# Side-chain chemistry in a minibinder for NusG

The target is the transcription termination/antitermination protein NusG.

Target sequence: MEDNNLVSFDQGWFVIQTYAGYERKVKEDLLERAELYNMADKILRVEIPTETIRTEVNGKMKEVEENLFPGYVLVEMNMTDEAWFIVRNTPNVTGFVGSHGNRSKPTPLFEQEIQDILVGMGKVVREIDFDVFVGKRVRIVDGAFSGFEAPITEINGDKLTLTVDMFGRATPVELDMHQIEDIQA

Starting binder: MTLFEIYGKQLAAAFIQMEEEKEEVIEKYKDSDKDVLESELAKVYFAYHLRKFELKKAYYEAEAQ

Modelled complex:
Amino acid sequence: MEDNNLVSFDQGWFVIQTYAGYERKVKEDLLERAELYNMADKILRVEIPTETIRTEVNGKMKEVEENLFPGYVLVEMNMTDEAWFIVRNTPNVTGFVGSHGNRSKPTPLFEQEIQDILVGMGKVVREIDFDVFVGKRVRIVDGAFSGFEAPITEINGDKLTLTVDMFGRATPVELDMHQIEDIQA
Amino acid sequence: MTLFEIYGKQLAAAFIQMEEEKEEVIEKYKDSDKDVLESELAKVYFAYHLRKFELKKAYYEAEAQ
């Protein structure tokens, strides 16, 4: 059986987990450490996937970047022990996604997945302004929570967060506009 | 059914799938070290984000046609 040479795929795109909000700092530090330790041929690219939202701020149209994968950074690298160690020990990196401890190496992203992400970066999309619905109580009409009534507590891009009371606990549920309907008199 | 309504049903399905995968990981790794469990959960959450990204991309592509 010679088809199990997946170890030969040591170079690829890997996902690292960071503290949320530290993605840019981690990217800067990783690239700096790659240069400092002469590992630029092993740690090749560091990307924070974003989309660009065209929105209005103070009467002016602005383009704002939003992070698609909060708490995650993508790294194109050759997965050697030295490169792994440098990345894992970078401040604010909590680990590689899919790593089972210090000696387990993660599985890279599939090529199509990373290409789809990279192609989508920098696209400008419109802001969907659902802010007028925050605080409004609605009925969920589709999905796992169908039949519940709850207030909209947050709207984030194309997603709404409702706070559903489940067993006396406020449970946030992410939905979109079409999974809800007005509660009409 | 509108494209937005179809997109919404797909997002609901993705959330349900993520919750199911999460419960499977918890059961499968319930006797493992906590760092192993947390790493496997991070895979589930990342896959969920990726699935949402792909659904949004498909929505915008369909809307542009």

All structures and effects described here are computed predictions, not measurements.

## Helix 2 and the target surface beneath it

The takeaway for the first trial, K43N+E54R, is that predicted binding improves greatly over the starting design. On binder helix 2, Lys43 rests against target Val97 and Gly98, whereas Asn43 hydrogen-bonds to the backbone of target Gly98 and Ser99. Binder Glu54 lies near the like-charged target Asp116, whereas Arg54 forms a salt bridge with target Glu113. The binder also shifts, adding contacts with target His100 and Asn102. Either substitution could drive the gain. This variant becomes the template, the best design so far, on which further substitutions are made.

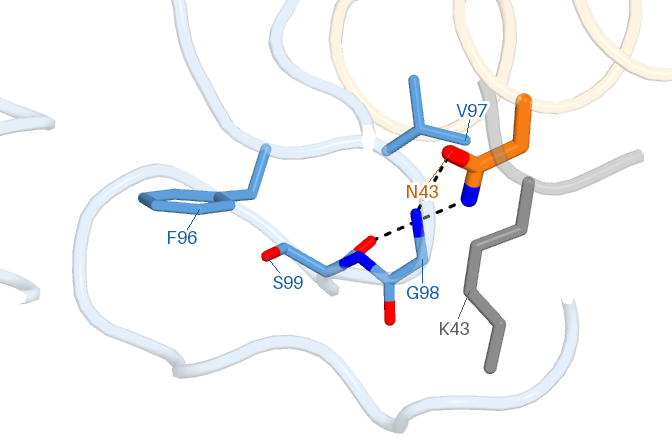
K43N beside target Phe96, Val97, Gly98 and Ser99, with the old side chain gray, the new one orange and target residues blue. Only one of the repeated predictions is pictured each time, with dashes for its possible hydrogen bonds; the discussion ignores those that don't recur across predictions.

L50I+K56Y leaves the binder's predicted hold looser than the template's. Binder Ile50 keeps leucine's contacts with target Phe69 and Glu113 but misses Phe110. Binder Tyr56 still meets target Ile128 but cannot make lysine's salt bridge to target Glu51. Either loss may matter, as may the accompanying shift in pose.

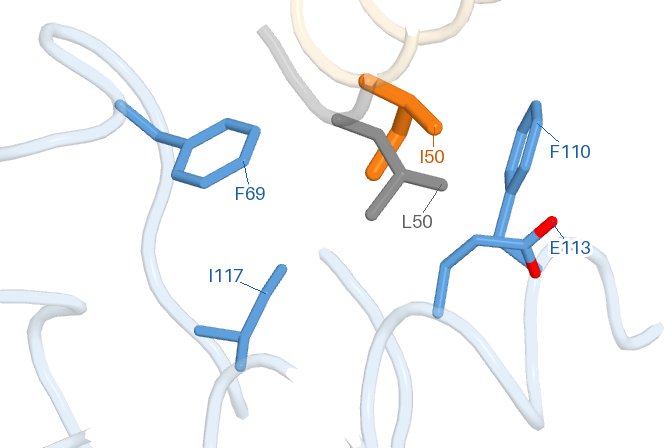
L50I among target Phe69, Phe110, Glu113 and Ile117.

I16Q+Y60F is about equivalent to the template in predicted binding, so it is not kept. Binder position 16, on helix 1, has no lasting target contact in either form. Binder Phe60 lacks tyrosine's hydrogen bond to the backbone of target Arg126 but still lies against target Val125 and Ile128, which suggests the hydroxyl is dispensable.

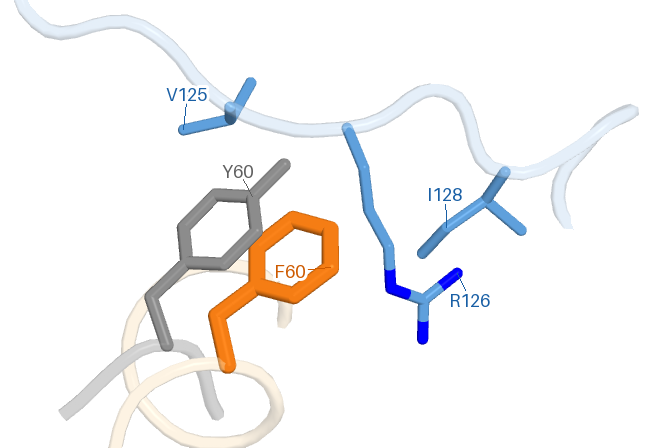
Y60F beside target Val125, Arg126 and Ile128.

Consider L11F+D35E+A42L: predicted affinity falls far below the template's. In the template, binder Leu11 touches target Asp131 and Phe133, binder Asp35 hydrogen-bonds to the backbone of target Asn102, and binder Ala42 sits against target Gln17. The variant cannot be placed reliably, so its contacts are unknown. Every new side chain is larger, making crowding possible but unproven.

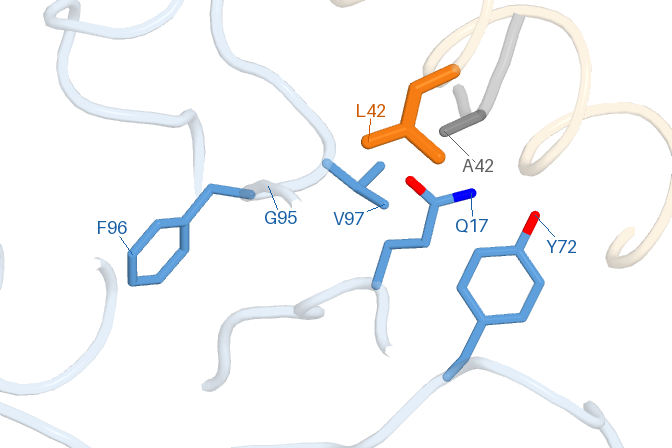
A42L near target Gln17, Tyr72, Gly95, Phe96 and Val97.

For L50Y+R54N, the takeaway is that predicted binding holds steady, and the template stays. Binder Asn54 gives up the salt bridge to target Glu113. Binder Tyr50 loses target Phe110 but reaches Ile117 and hydrogen-bonds to Asp116. These changes may offset each other, or avoiding a negative charge at binder position 54 may matter more than the bridge itself.

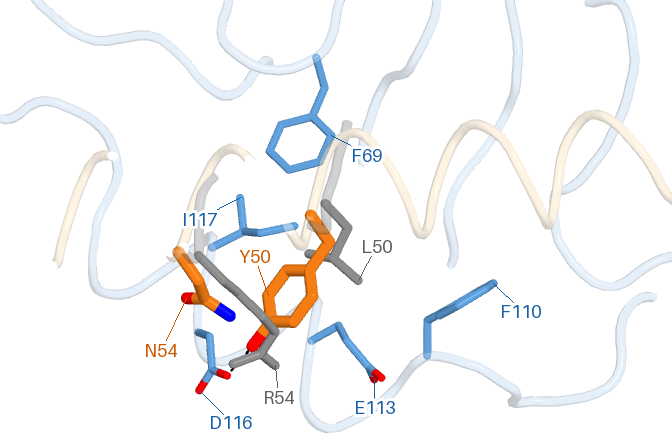
L50Y+R54N with target Phe69, Phe110, Glu113, Asp116 and Ile117.

## The nonpolar patches around target Phe69 and Ile128

Y7T+R54P leaves the modelled grip far looser than the template's. Binder Tyr7 had rested on target Ile128, and binder Arg54 had paired with target Glu113; no dependable arrangement emerges for their replacements. Proline lacks the backbone NH needed for helical hydrogen bonding and may distort helix 2, although losing the tyrosine ring could also contribute.

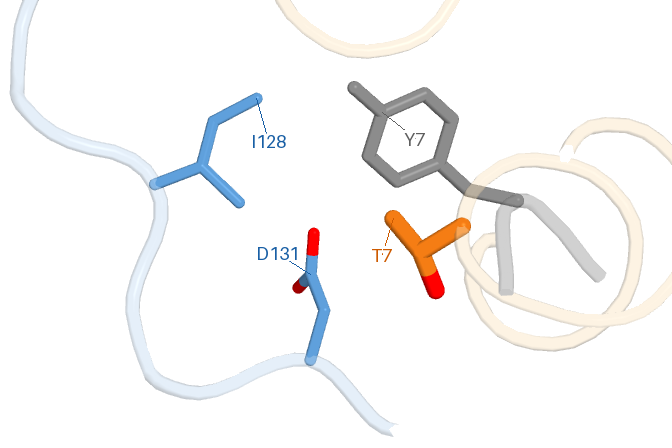
Y7T near target Ile128 and Asp131, with the variant laid onto the template's pose.

F46M+L50V versus the template: predicted binding is far weaker. Binder Phe46 nestles among target Val15, Phe69, Tyr72, Val97 and Phe110, and binder Leu50 shares the two phenylalanines. The variant's placement is uncertain. Both substitutions stay nonpolar, so this patch appears to need a particular shape, which flexible methionine or short valine may fail to supply.

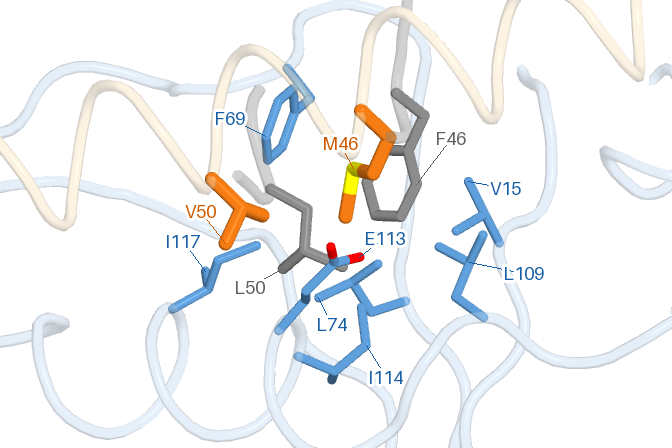
F46M+L50V near target Val15, Phe69, Leu74, Leu109 and Ile117.

Consider F4K+Y60A. Computed affinity is neither clearly raised nor lowered, and the template is retained. Binder Lys4 loses phenylalanine's contact with target Phe130, while binder Ala60 lets go of target Val125, Arg126 and Ile128. The pose shifts, and binder Tyr59 and Glu63 also release target Arg126. These outlying contacts seem to contribute little.

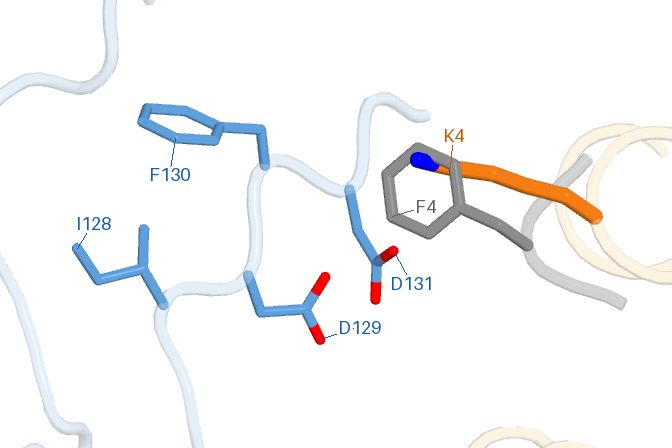
F4K beside target Ile128, Asp129, Phe130 and Asp131.

The takeaway for L11R+F46N+F53I is that predicted binding deteriorates sharply. The binder adopts a different pose, with its Asn46 making no stable contact. Binder Phe53 had covered target Leu68, Phe69, Asp116 and Ile117, but Ile53 lands on target Arg139 and Gly147. Binder Arg11 now pairs with target Glu51 and lies against Leu68 and Phe69. The removed aromatic rings plausibly anchor the template's pose.

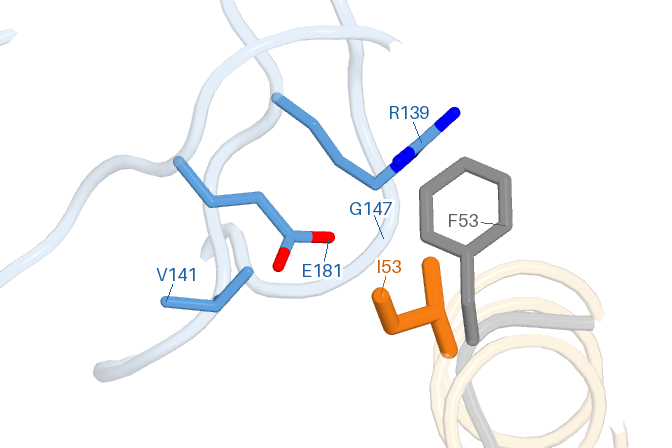
F53I near target Arg139, Val141, Gly147 and Glu181, with the old binder laid onto the new pose.

H49M+F53M leaves the predicted hold much looser than the template's. Binder His49 had contacted target Phe69 and Tyr72, one helical turn from binder Phe53. With methionine at both positions, no trustworthy pose emerges. Flexible chains may cover this surface less well than rings, but the trial cannot separate the two substitutions.

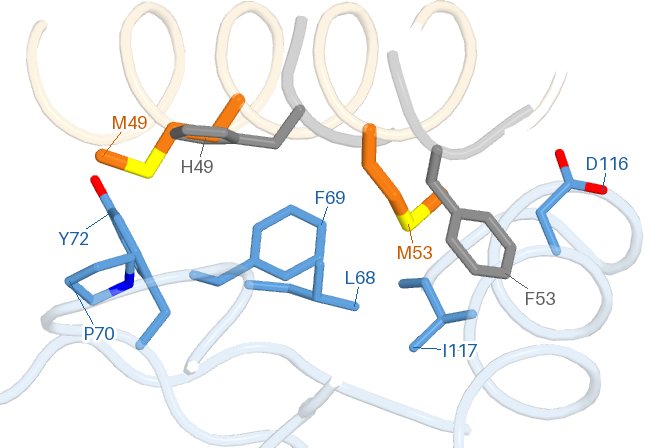
H49M+F53M with target Leu68, Phe69, Tyr72, Asp116 and Ile117.

## The target's acidic helix and the loop at Gly98

L50K+R54M+K57E is predicted to bind far more weakly than the template. Its position on the target is unresolved, but the old contacts suggest reasons. Binder Lys50 puts charge where leucine met target Phe69 and Phe110, and binder Met54 cannot form a salt bridge with target Glu113. Binder Glu57 introduces an acid where lysine grazed target Asp116, risking repulsion.

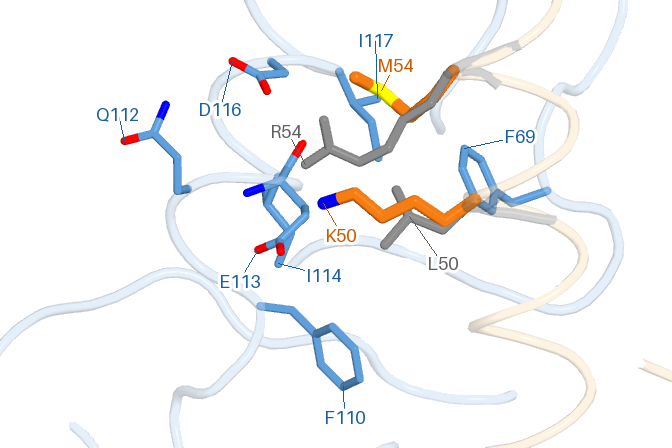
L50K+R54M near target Phe69, Phe110, Glu113 and Asp116, with the variant laid onto the template's pose.

Consider F4K+N43D+F46V. Relative to the template, expected affinity is greatly lowered, and the binder has no well-defined placement. F4K was tolerated alongside Y60A, which directs suspicion to the other substitutions. Binder Asp43 lacks the amide that can donate hydrogen bonds to the target backbone at Gly98 and Ser99, and binder Val46 is probably too small to fill phenylalanine's space.

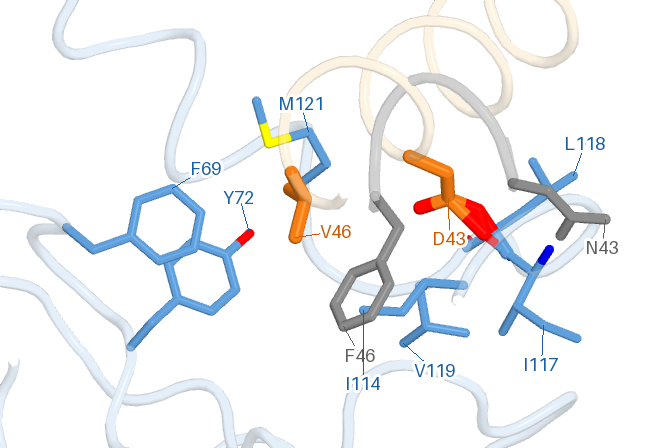
N43D+F46V with target Phe69, Tyr72, Ile114 and Ile117.

## Around target Tyr72, Gln17 and Arg126

For Y45W+Y59R, the takeaway is that computed binding deteriorates relative to the template. Binder Trp45 settles against target Tyr72, which tyrosine only brushed, but the pose shifts and binder His49 loses that same partner. Binder Arg59 keeps target Ile128, while binder positions 59 and 60 lose their hydrogen bonds to target Arg126. Those bonds seemed expendable earlier, so crowding by tryptophan or repulsion between the arginines may explain more.

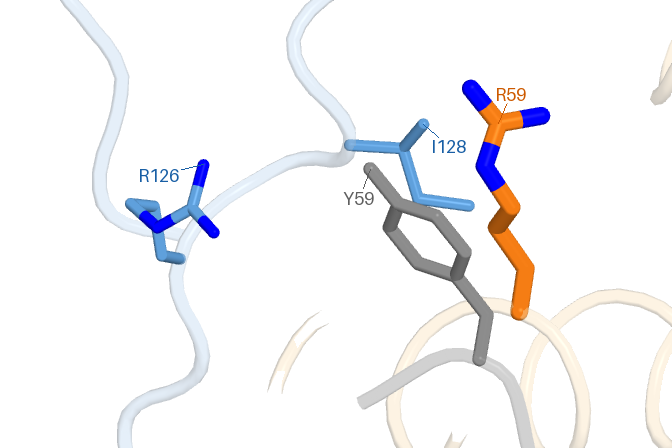
Y59R beside target Arg126 and Ile128.

A42R+Y45E+H49I leaves the predicted hold tighter, and this variant becomes the template. Where binder Ala42 rested on target Gln17, Arg42 hydrogen-bonds to it, extends along target Gly95 and Val97, and bonds to the backbone of target Thr94 and Phe96. Binder Glu45 makes only glancing contact, and binder Ile49 keeps histidine's partners, target Phe69 and Tyr72. Arginine's polar tip, which the earlier Leu42 lacked, is a plausible source of the gain, though the pose shifts and no trial isolates it.

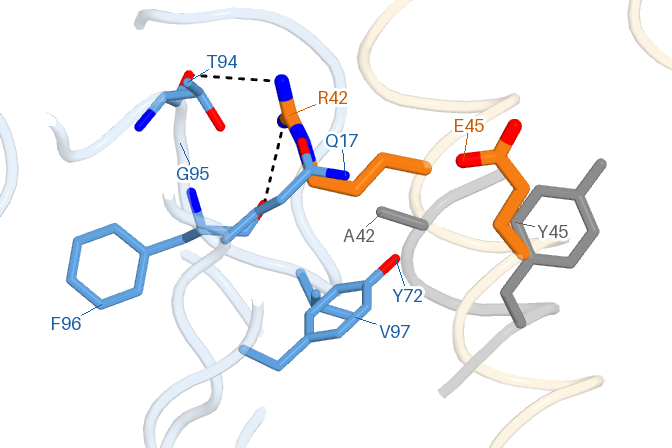
A42R+Y45E with target Gln17, Tyr72 and Thr94 through Val97.

E45W+I49Y+F53Y versus the new template: modelled binding is far weaker. No reliable pose is found. Bulky rings replace binder Glu45 and Ile49 beside target Tyr72, and binder Tyr53 adds a hydroxyl where phenylalanine met target Leu68, Phe69 and Ile117. Overfilling the interface and burying a polar group are both possible causes.

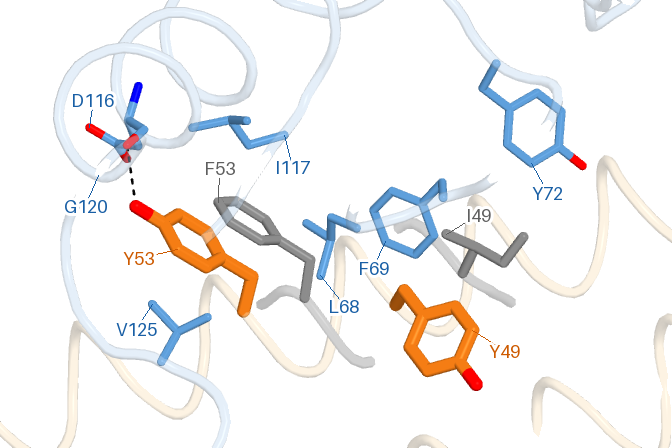
I49Y+F53Y among target Leu68, Phe69, Tyr72, Asp116 and Ile117.

## Helix 1 and the target's C-terminal region

Consider F4E+L11K+S39A. Predicted affinity is essentially unchanged, so the template stays. Binder Glu4 trades phenylalanine's contacts with target Phe130 and Val132 for a place near the like-charged target Glu181. Binder position 11 goes from skimming target His178 to skimming Val141 and Asp142. On helix 2, binder Ala39 loses serine's hydrogen bonds to the backbone of target Ser99 and Gly101 but touches His100. The contacts do not explain why these losses cost so little.

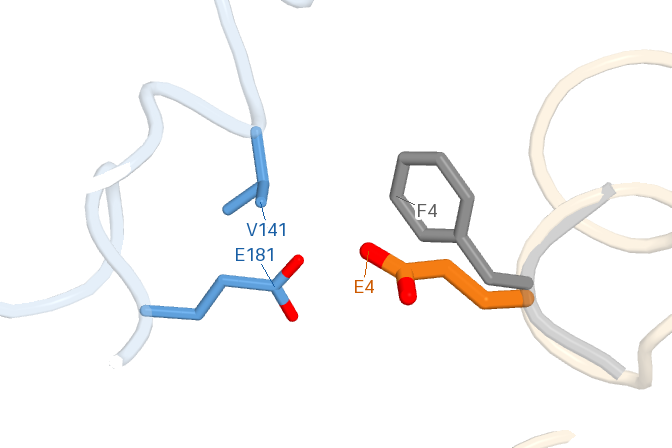
F4E near target Val141 and Glu181, with the old binder laid onto the new pose.

The takeaway for E5L+Y48S+I49V is that predicted binding improves on the template, and the substitutions are kept. Binder Glu5 had hovered by target Asp182 and Gln184, whereas Leu5 lies against target Ile180, Glu181 and Asp182. Binder Met1 also gains contacts with target Phe133, Lys136 and Asp182. Binder Ser48 drops a faint contact with target His178, and binder Val49 retains target Phe69 and Tyr72. Replacing an acid beside an acidic loop may let helix 1 settle closer, although the other substitutions could share the credit.

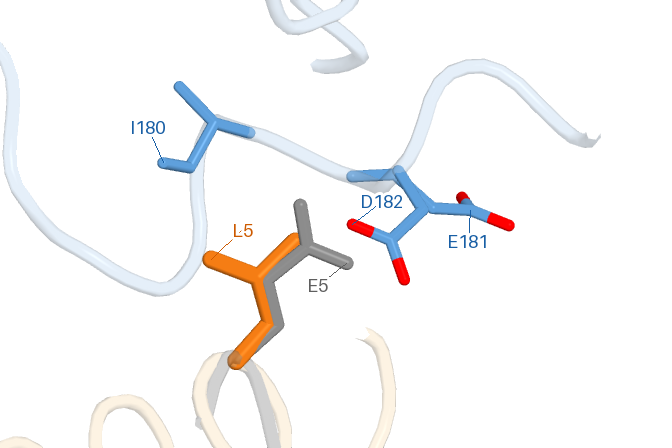
E5L beside target Ile180, Glu181 and Asp182, with the old binder laid onto the new pose.

## The interface as a whole

The best design of the series carries E5L+A42R+N43 chemistry in the context of all the retained substitutions, E5L+A42R+K43N+Y45E+Y48S+H49V+E54R. It is predicted to bind far better than the start, with a confidently modelled interface.

Final binder: MTLFLIYGKQLAAAFIQMEEEKEEVIEKYKDSDKDVLESELRNVEFASVLRKFRLKKAYYEAEAQ

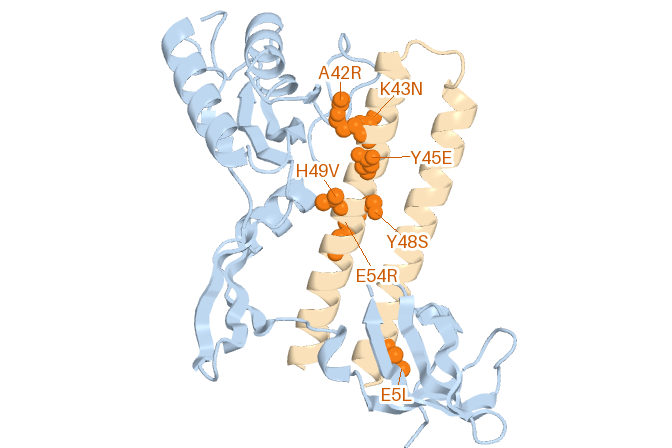
The final complex, with the target pale blue, the binder pale orange and side chains that differ from the start as orange spheres.

Because substitutions always come in groups, the preferences of individual positions are inferences. The predictions favor a nonpolar core on binder helix 2, with Phe46 against target Val15, Tyr72 and Val97, and binder Phe53 against target Leu68, Phe69 and Ile117. Every variant that changes either ring fares far worse. Between them, compact valine or isoleucine suits binder position 49, and leucine or tyrosine is accepted at 50.

Around this core, the predictions favor binder Arg42 and Asn43 as hydrogen-bond partners for the target backbone between Thr94 and Ser99, and a nonpolar binder Leu5 by target Ile180. Binder Arg54, Lys56 and Lys57 complement target Glu113, Glu51 and Asp116, respectively, while binder positions 4, 16, 39 and 60 appear more forgiving. The predictions argue against acids facing target Glu113 and Asp116, proline within helix 2, and charge or several added rings in the nonpolar core.